# Redesigning an antibody against Thena_0803

The target is the bacterial UPF0235 protein Thena_0803.

Target sequence: MDYKIELKVTPNAKKESIEIKDGKIYCKVSAPPEDGKANRRVIELISEFFDCKRKDVEIFSGEKSKNKILLIKSENIFKKIKGWEQ

Starting antibody Fv, with heavy (H:) and light (L:) chains each numbered sequentially: VH: EVQLVQSGAEVKKPGESLKISCKGSGYTFTDYSIGWVRQMPGKGLEWMGVIYPDDSDTRYSPSFQGQVTISADKSISTAYLQWSSLKASDTAMYYCARLPPYPFVFPGDDDLIVWGKGTTVTVSS VL: QSVLTQPPSASGTPGQRVTISCSGSSSITGSSYVYWYQQLPGTAPKLFIYRNNYRASGVPDRFSGSKSGTSASLAISGLRSEDEADYYCAASDGGGATYVFGTGTKVTVL

Folding the sequences together gives this model.
């Protein structure tokens, strides 16, 4: 039910995206890193990606780092990732 | 409690077929991958391949591609390792292991990787 | 194919520190999580270290992992006779689809 996801965040991106490559997940957000803006946008994109509520996604560690660990309350998380890659 | 129960020891002759099993319990079987590991007598651990039982996506280490078949029956929470024609060099201990299908996702505790106790396969004349 | 190289053996007396290296490529140990397993004679391997340096539940804090560049290390401080075992590093291959084990290190307590 609860999963930890390590991801790399790029703030100030021209185009927003979630990309899985070489066993890693990358999240690009257009929001700047200041004042938690990028973090809030990451939570929005990740909750949308996993079809869960924003309250079910939180930053577990790395709040001020490009390398973050998120705590996610979601079911079928692996199926959602697999479906996305296909 | 998460458990992987492997089928019993096998004594076979070269040329015979064999299918050994690994049954998962205590978790949602289709949420995790099952990997197979060979350990020949006195030797190290060798990764053979992995299956994601939900869609049967199967990946083999290059040394084992075409040498074995990995499969699963998700209706009975069981993964299989199968040979069509055993060789004496297949004599080994075979472990199954439950692992997350993606290395960037992991559980909130230490149930990351769970091992079965192994199945001994002896192939001799 | 891909190989994670470990020394074949390491030894120490009780109380000493023993380290075991694990060397791979940039696409394996350089970019993948490294795991460490202990295998006691006649038993299945047991996860000791995951994500480079996190101890699994029930593993004594005298066991520690680290990673620098393409090399990873397992350290056992305060060596005890029960630590006599085979130790394997592991990592996912460069595509994240399968795993590669290290060649294994037999630790002997003298």
């Amino acid at each position: 039910m609860d999963y930890k996801i390590e991801l790399k965040v790029t703030p100030n991106a021209k185009k927003e995206s979630i990309e899985i490559k070489d066993g890693k997940i990358y999240c690009k957000v257009s929001a700047p890193p200041e004042d938690g803006k990028a973090n809030r946008r990451v939570i929005e994109l990740i909750s949308e990606f996993f079809d869960c509520k924003r309250k079910d996604v939180e930053i577990f560690s790395g709040e001020k780092s490009k390398n973050k660990i998120l705590l996610i309350k979601s079911e079928n998380i692996f199926k959602k990732i697999k479906g996305w890659e296909q | 409690e998460v458990q992987l129960v492997q089928s019993g020891a096998e004594v076979k002759k070269p040329g015979e077929s064999l299918k050994i099993s690994c049954k998962g319990s205590g978790y949602t079987f289709t949420d995790y991958s099952i990997g197979w590991v060979r350990q020949m007598p006195g030797k190290g651990l060798e990764w053979m391949g992995v299956i994601y039982p939900d869609d049967s996506d199967t990946r083999y280490s290059p040394s084992f591609q075409g040498q074995v078949t990995i499969s699963a029956d998700k209706s009975i929470s069981t993964a299989y390792l199968q040979w069509s024609s055993l060789k004496a060099s297949d004599t080994a201990m075979y472990y199954c292991a439950r692992l997350p299908p993606y290395p960037f996702v992991f559980p909130g505790d230490d149930d990351l990787i769970v091992w079965g106790k192994g199945t001994t396969v002896t192939v001799s004349s | 194919q891909s190989v994670l190289t470990q020394p074949p053996s390491a030894s120490g007396t009780p109380g000493q520190r023993v380290t075991i290296s694990c060397s791979g490529s940039s696409s394996i140990t350089g970019s993948s999580y490294v795991y460490w397993y202990q295998q006691l004679p006649g038993t299945a391997p047991k996860l000791f270290i995951y994500r480079n340096n996190y101890r699994a539940s029930g593993v004594p804090d005298r066991f520690s992992g680290s990673k620098s560049g393409t090399s990873a290390s397992l350290a056992i401080s305060g060596l005890r006779s029960e630590d006599e075992a085979d130790y394997y590093c592991a990592a996912s291959d460069g595509g994240g689809a399968t795993y590669v084990f290290g060649t294994g290190t037999k630790v002997t307590v003298l």

Every structure and binding effect described here is a computer prediction, not a measurement.

## 1. H:Gly108 to Lys

H:Gly108, in CDR-H3, only grazes the target's Asp2 and Lys4 (target residues carry no prefix). Following the change to Lys, the target is predicted to be bound better than by the starting design, and this variant becomes the current lead.

The lysine rests against Met1 and Tyr3 and hydrogen-bonds to the Asp2 backbone, probably extending the loop's hold along the target's first strand. The pose shifts too: H:Tyr102 gains Ile20 and Trp84, while H:Asp54 loses its salt bridge to Lys79.

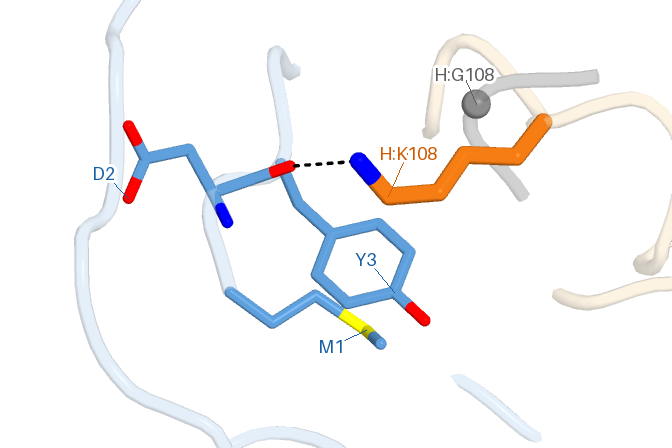
H:Gly108 to Lys beside Met1, Asp2 and Tyr3, with the old residue gray, the new one orange and the target blue. Only one of the repeated predictions is pictured each time, with dashes for its possible hydrogen bonds; the text follows the consensus of the predictions, so the two can differ.

## 2. H:Asp31 to Glu, H:Tyr52 to Thr, H:Tyr102 to Trp, H:Val105 to Ile

H:Asp31 brushes Phe78, H:Tyr52 lies against Lys82, and H:Val105 touches Tyr3. H:Tyr102 packs against Ile20 and Ile81, and both touches and hydrogen-bonds to the Gly83–Glu85 backbone stretch.

Predicted binding is greatly reduced. No reliable pose emerges, and the blame cannot be assigned to any one change.

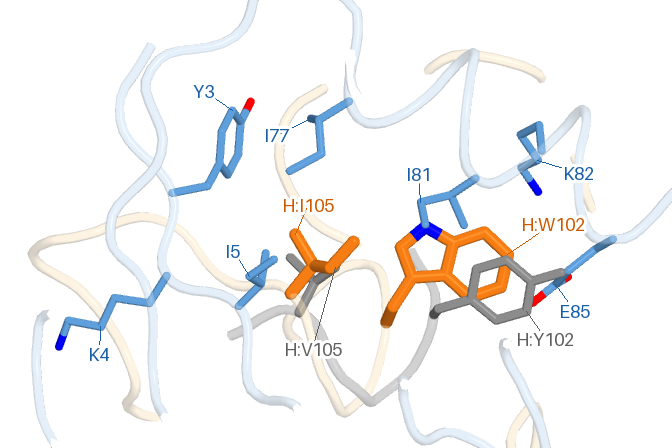
H:Tyr102 to Trp and H:Val105 to Ile, with Tyr3, Ile5, Ile81 and Glu85.

## 3. H:Tyr52 to Lys

This CDR-H2 tyrosine lays its ring against Lys82. The calculations indicate that lysine here strongly disfavors complex formation.

The new side chain finds no lasting partner, and as the pose shifts, H:Tyr102 loses Trp84 and H:Phe104 loses Phe50. In this setting, a positive charge may be a poor replacement for a ring beside Lys82.

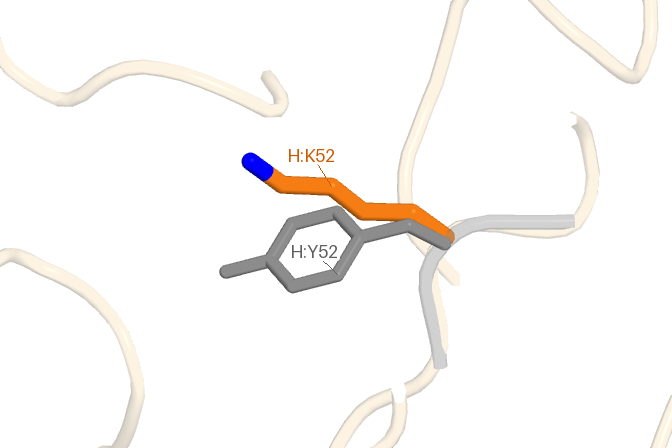
H:Tyr52 to Lys, with no target residue near enough to draw.

## 4. H:Tyr102 to Glu

H:Tyr102, in CDR-H3, bridges Ile20, Ile81 and the target's C-terminal tail. With Glu in its place, the target is expected to be bound far worse than by the current lead.

Only the Ile81 contact survives. A carboxylate is probably unwelcome beside greasy isoleucines and the acidic Glu85.

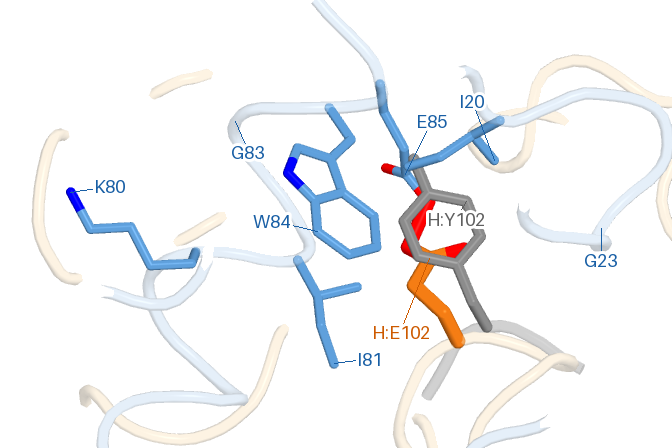
H:Tyr102 to Glu, with Ile20, Ile81, Trp84 and Glu85.

## 5. H:Asp31 to Ala, H:Phe104 to Gln, H:Phe106 to Tyr, L:Arg51 to Asp

H:Asp31 skims Phe78. H:Phe104 sits among Ile5, Ile20, Ile25, Phe50 and Ile81, while H:Phe106 covers Lys4–Glu6 and Ile69. L:Arg51 forms a salt bridge with Glu6.

Modelled binding falls sharply, and the complex has no trustworthy pose. Both a polar glutamine in a hydrophobic pocket and an acid facing Glu6 are plausible causes.

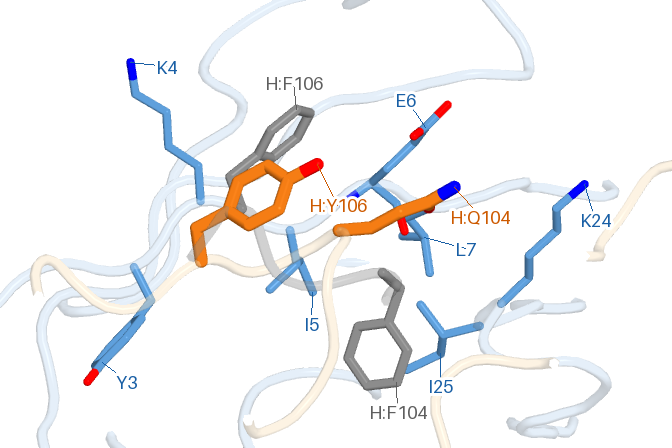
H:Phe104 to Gln and H:Phe106 to Tyr, overlaid near Lys4, Ile5, Glu6 and Ile25.

## 6. H:Tyr32 to Phe, H:Tyr102 to Phe, H:Phe104 to Pro, H:Val105 to Phe

H:Tyr32 touches Phe78, H:Tyr102 holds the tail, and H:Val105 meets Tyr3. H:Phe104 makes backbone hydrogen bonds with Glu6 and Gly23.

The calculations weigh heavily against this complex and leave its pose uncertain. Proline lacks a backbone NH and could break the pairing with the target, though the other changes may also contribute.

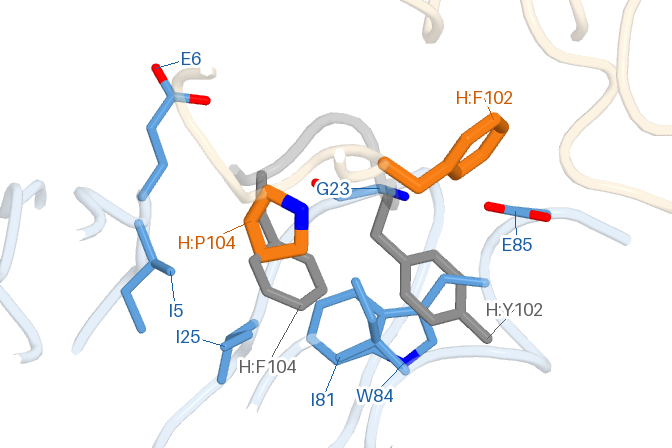
H:Phe104 to Pro and H:Tyr102 to Phe, with Ile5, Glu6, Gly23 and Ile81.

## 7. H:Asp31 to Glu

This CDR-H1 aspartate only just reaches Phe78, on a target helix. After it is lengthened to Glu, the target is predicted to be bound much worse than by the current lead.

The glutamate now packs against Phe78, while H:Lys108 loses Tyr3. These small differences do not explain so large a drop.

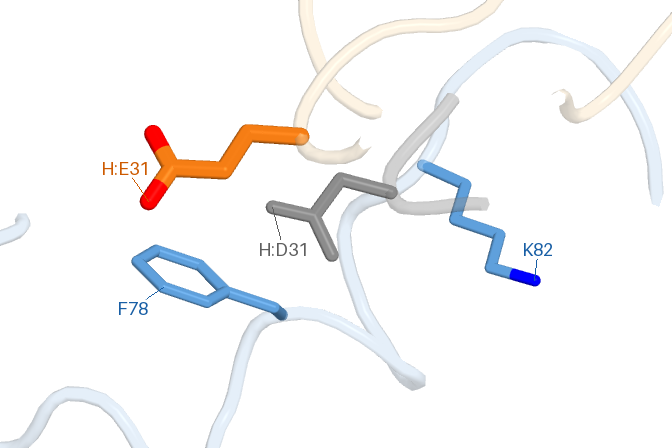
H:Asp31 to Glu, with Phe78 and Lys82.

## 8. H:Asp54 to Trp

In the current lead, H:Asp54 of CDR-H2 has no stable contact with the target. With Trp here, computed binding is greatly reduced.

The indole reaches Phe78, but the pose moves: H:Tyr102 loses Ile20, H:Lys108 loses Tyr3, and L:Tyr33 loses Lys24. The added bulk seems to gain local packing at the expense of the wider fit.

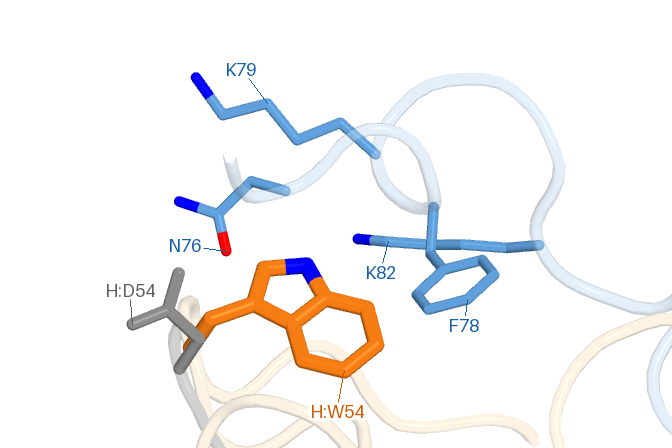
H:Asp54 to Trp, with Asn76, Phe78, Lys79 and Lys82.

## 9. H:Arg59 to Phe, H:Pro101 to Ser, H:Tyr102 to Asn, L:Tyr33 to Phe

H:Arg59 grazes Glu85, H:Pro101 has no regular partner, and H:Tyr102 spans the isoleucines and tail. L:Tyr33 hydrogen-bonds to Glu6 and leans on Lys24.

The calculations indicate that this set strongly disfavors the complex, with no dependable pose. Lost hydrophobic packing at H:102, the missing light-chain hydroxyl and a looser CDR-H3 could all play a part.

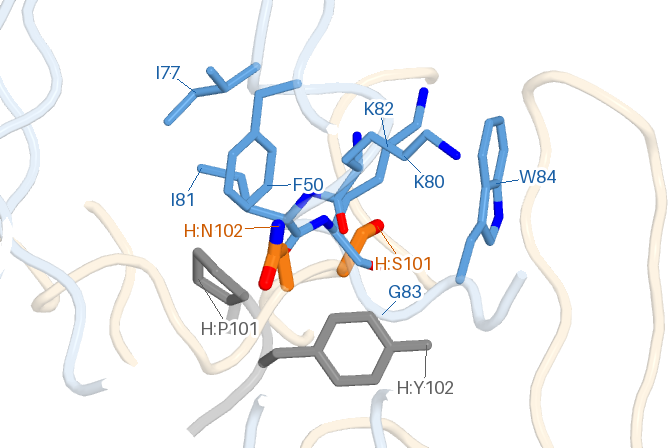
H:Tyr102 to Asn and H:Pro101 to Ser, overlaid near Ile81, Lys82 and Trp84.

## 10. H:Phe104 to Ile

H:Phe104 fills the pocket lined by Ile5, Ile20, Ile25, Phe50 and Ile81. Following the change to Ile, the target is expected to be bound far worse than by the current lead.

The model cannot place this variant with confidence. Isoleucine is also greasy, so hydrophobicity alone seems insufficient; fit within the surrounding loop probably matters too.

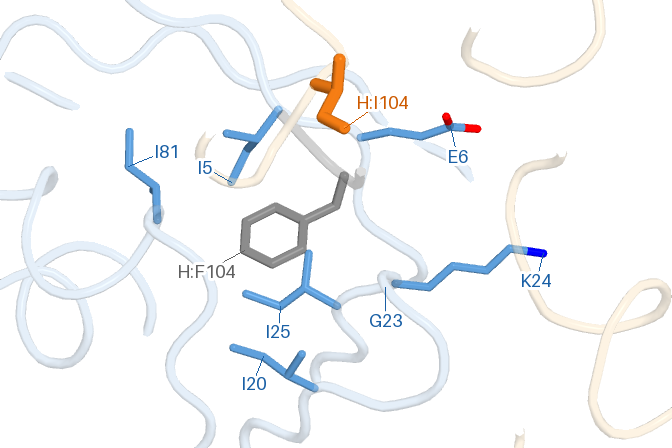
H:Phe104 to Ile, overlaid near Ile5, Ile20, Ile25 and Ile81.

## 11. H:Phe106 to Tyr

H:Phe106 pairs its backbone with Lys4 and packs against Lys4, Ile5, Glu6 and Ile69. Adding a hydroxyl cuts predicted binding sharply.

Tyrosine keeps the pairing and gains a hydrogen bond to Glu6, but gives up Ile5 and Ile69. The pose shifts, and H:Phe104 also loses Ile5. The polar tip may pull the ring off a hydrophobic surface that is worth more than the new bond.

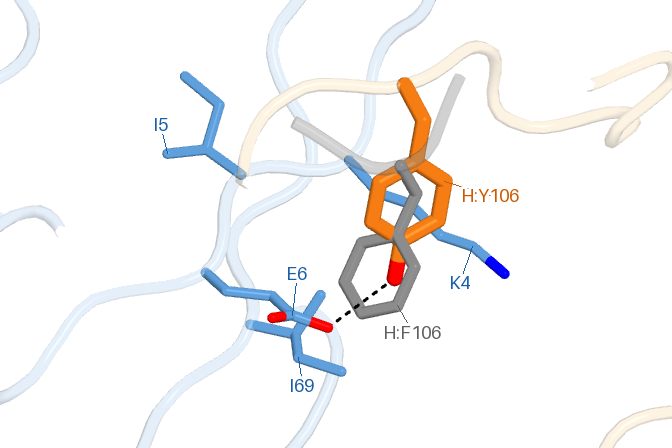
H:Phe106 to Tyr, with Lys4, Ile5, Glu6 and Ile69.

## 12. H:Asp31 to Leu, H:Tyr102 to Arg, H:Pro103 to Ser, H:Val105 to His

H:Asp31 lies at the edge of Phe78, H:Tyr102 contacts the isoleucines and tail, H:Pro103 rests on Gly23, and H:Val105 touches Tyr3.

The calculations strongly disfavor this complex and yield no credible pose. Making the tip of CDR-H3 more polar and flexible may be responsible, but the changes cannot be separated.

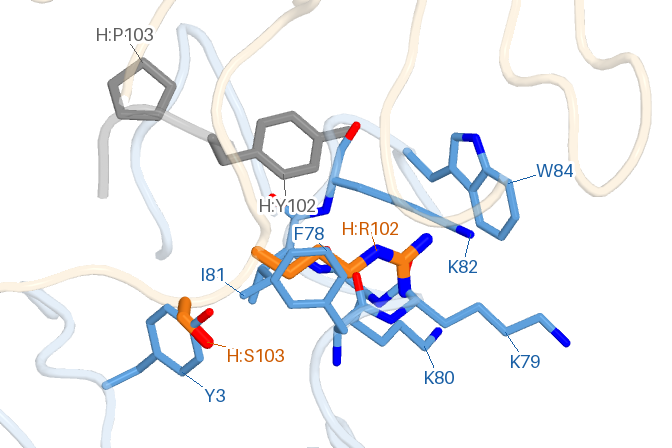
H:Tyr102 to Arg and H:Pro103 to Ser, overlaid near Phe78, Ile81 and Trp84.

## 13. L:Tyr33 to Thr

This CDR-L1 tyrosine hydrogen-bonds to Glu6 and packs against Lys24. With Thr instead, the target is predicted to be bound much worse than by the current lead.

Both contacts vanish. Threonine still has a hydroxyl, but is probably too short to reach these strands.

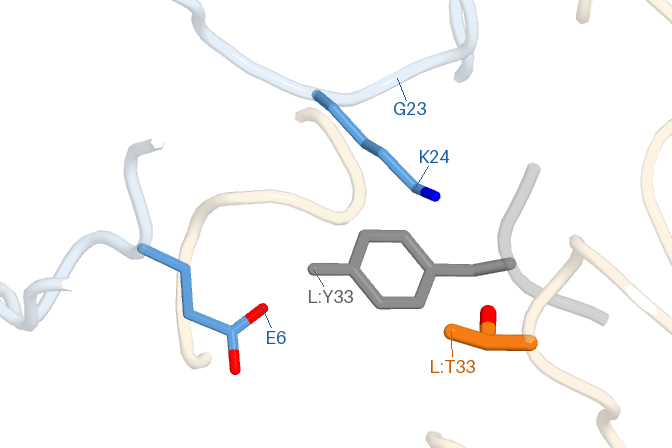
L:Tyr33 to Thr, with Glu6, Gly23 and Lys24.

## 14. H:Tyr102 to Trp

H:Tyr102 fits between Ile20, Ile81 and the tail, hydrogen-bonding to the tail's backbone. With Trp as the only change, modelled binding is greatly reduced.

No convincing pose is found. The larger, rigid indole may simply not fit this space.

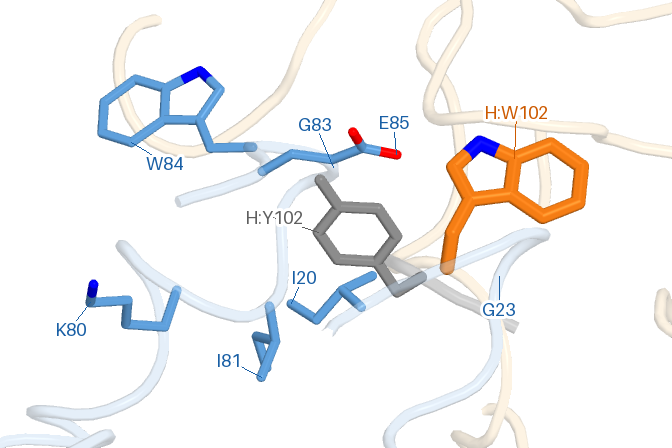
H:Tyr102 to Trp, overlaid near Ile20, Ile81, Trp84 and Glu85.

## 15. H:Tyr52 to Lys, H:Tyr102 to Met, H:Leu112 to Pro, L:Thr98 to Asp

H:Tyr52 rests on Lys82, and H:Tyr102 holds the isoleucines and tail. Neither H:Leu112 in CDR-H3 nor L:Thr98 in CDR-L3 has a lasting target contact.

The calculations indicate that these changes favor complex formation, and the variant becomes the current lead with all four carried forward.

In a shifted pose, H:Lys52 hydrogen-bonds to the Gly83 backbone and packs against Trp84. H:Met102 touches only Ile81, and the new proline and aspartate stay out of contact. H:Asp31 and H:Tyr32 pick up Tyr3, while H:Phe104 loses Phe50.

The same lysine fared badly alone, so its effect depends on the accompanying changes. Perhaps a slim, flexible methionine frees the tail to settle against CDR-H2, though no variant isolates this.

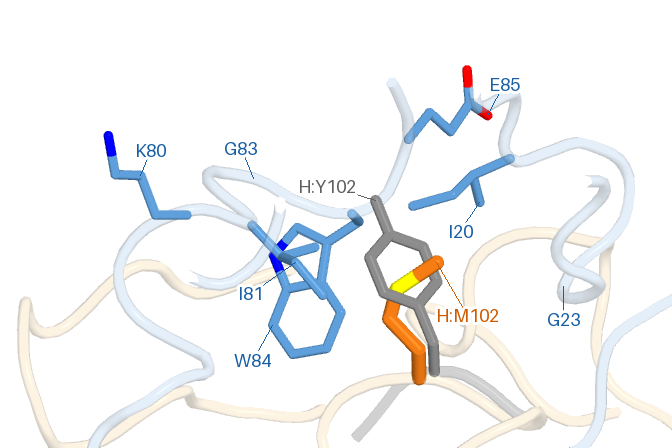
H:Tyr102 to Met, with Ile20, Ile81, Gly83 and Trp84.

## 16. H:Lys52 to Phe, H:Phe104 to Val, H:Phe106 to Trp, L:Arg51 to Met

H:Lys52 holds Gly83 and Trp84, H:Phe104 packs against Ile5, Ile20, Lys24 and Ile25, and H:Phe106 covers Lys4 and Ile69. L:Arg51 makes its salt bridge to Glu6.

Following these changes, the target is predicted to be bound about as well as by the current lead, which stays in place.

H:Phe52 turns to Phe78, and several Trp84 contacts disappear. H:Val104 packs only against Glu6 and Ile25, while H:Trp106 adds Ile5 and Glu6; both keep their backbone bonds to the first strand. L:Met51 touches Glu6 without a salt bridge. Gains may offset losses, with the larger ring at H:106 compensating for the smaller residue at H:104.

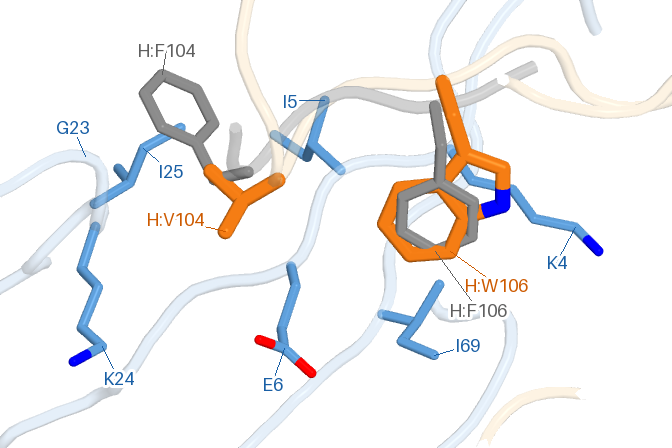
H:Phe104 to Val and H:Phe106 to Trp, with Lys4, Ile5, Glu6, Ile25 and Ile69.

## The final design

The best design is variant 15, which combines H:Tyr52 to Lys, H:Tyr102 to Met, H:Gly108 to Lys, H:Leu112 to Pro and L:Thr98 to Asp. It is predicted to bind far better than the starting antibody, and its interface is modelled with confidence.

Final sequence: VH: EVQLVQSGAEVKKPGESLKISCKGSGYTFTDYSIGWVRQMPGKGLEWMGVIKPDDSDTRYSPSFQGQVTISADKSISTAYLQWSSLKASDTAMYYCARLPPMPFVFPKDDDPIVWGKGTTVTVSS VL: QSVLTQPPSASGTPGQRVTISCSGSSSITGSSYVYWYQQLPGTAPKLFIYRNNYRASGVPDRFSGSKSGTSASLAISGLRSEDEADYYCAASDGGGADYVFGTGTKVTVL

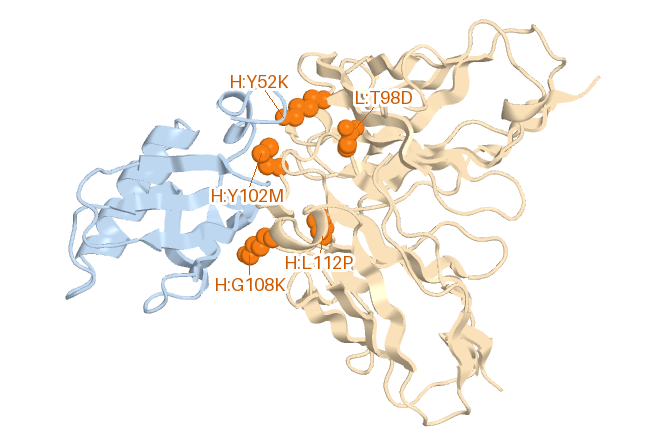
The final complex, with the target pale blue, the antibody pale orange and the changed side chains as orange spheres.

## What this target wants

The predictions favor a CDR-H3 that runs along the target's first strand, with the backbones of H:104, H:106 and H:108 bonding to Glu6, Lys4 and Asp2. Lys at H:108 is the only change that helps when tested alone. H:104 and H:106 suit hydrophobic side chains facing Ile5, Ile20, Ile25 and Ile69: Phe at both, or Val and Trp within a broader set of changes.

At the tail, the models favor an uncharged H:102 against Ile81, either Tyr or, in combination, Met. Lys at H:52 engages Gly83 and Trp84 only in that combination. On the light chain, the long reach of L:Tyr33 to Glu6 and Lys24 appears important, whereas the L:Arg51 salt bridge can be traded away alongside other changes.

As single changes, the predictions argue against Glu or Trp at H:102, Ile at H:104, Tyr at H:106, Glu at H:31, Lys at H:52, Trp at H:54 and Thr at L:33. Several of these add a contact, so judge each new interaction by what it does to the rest of the interface.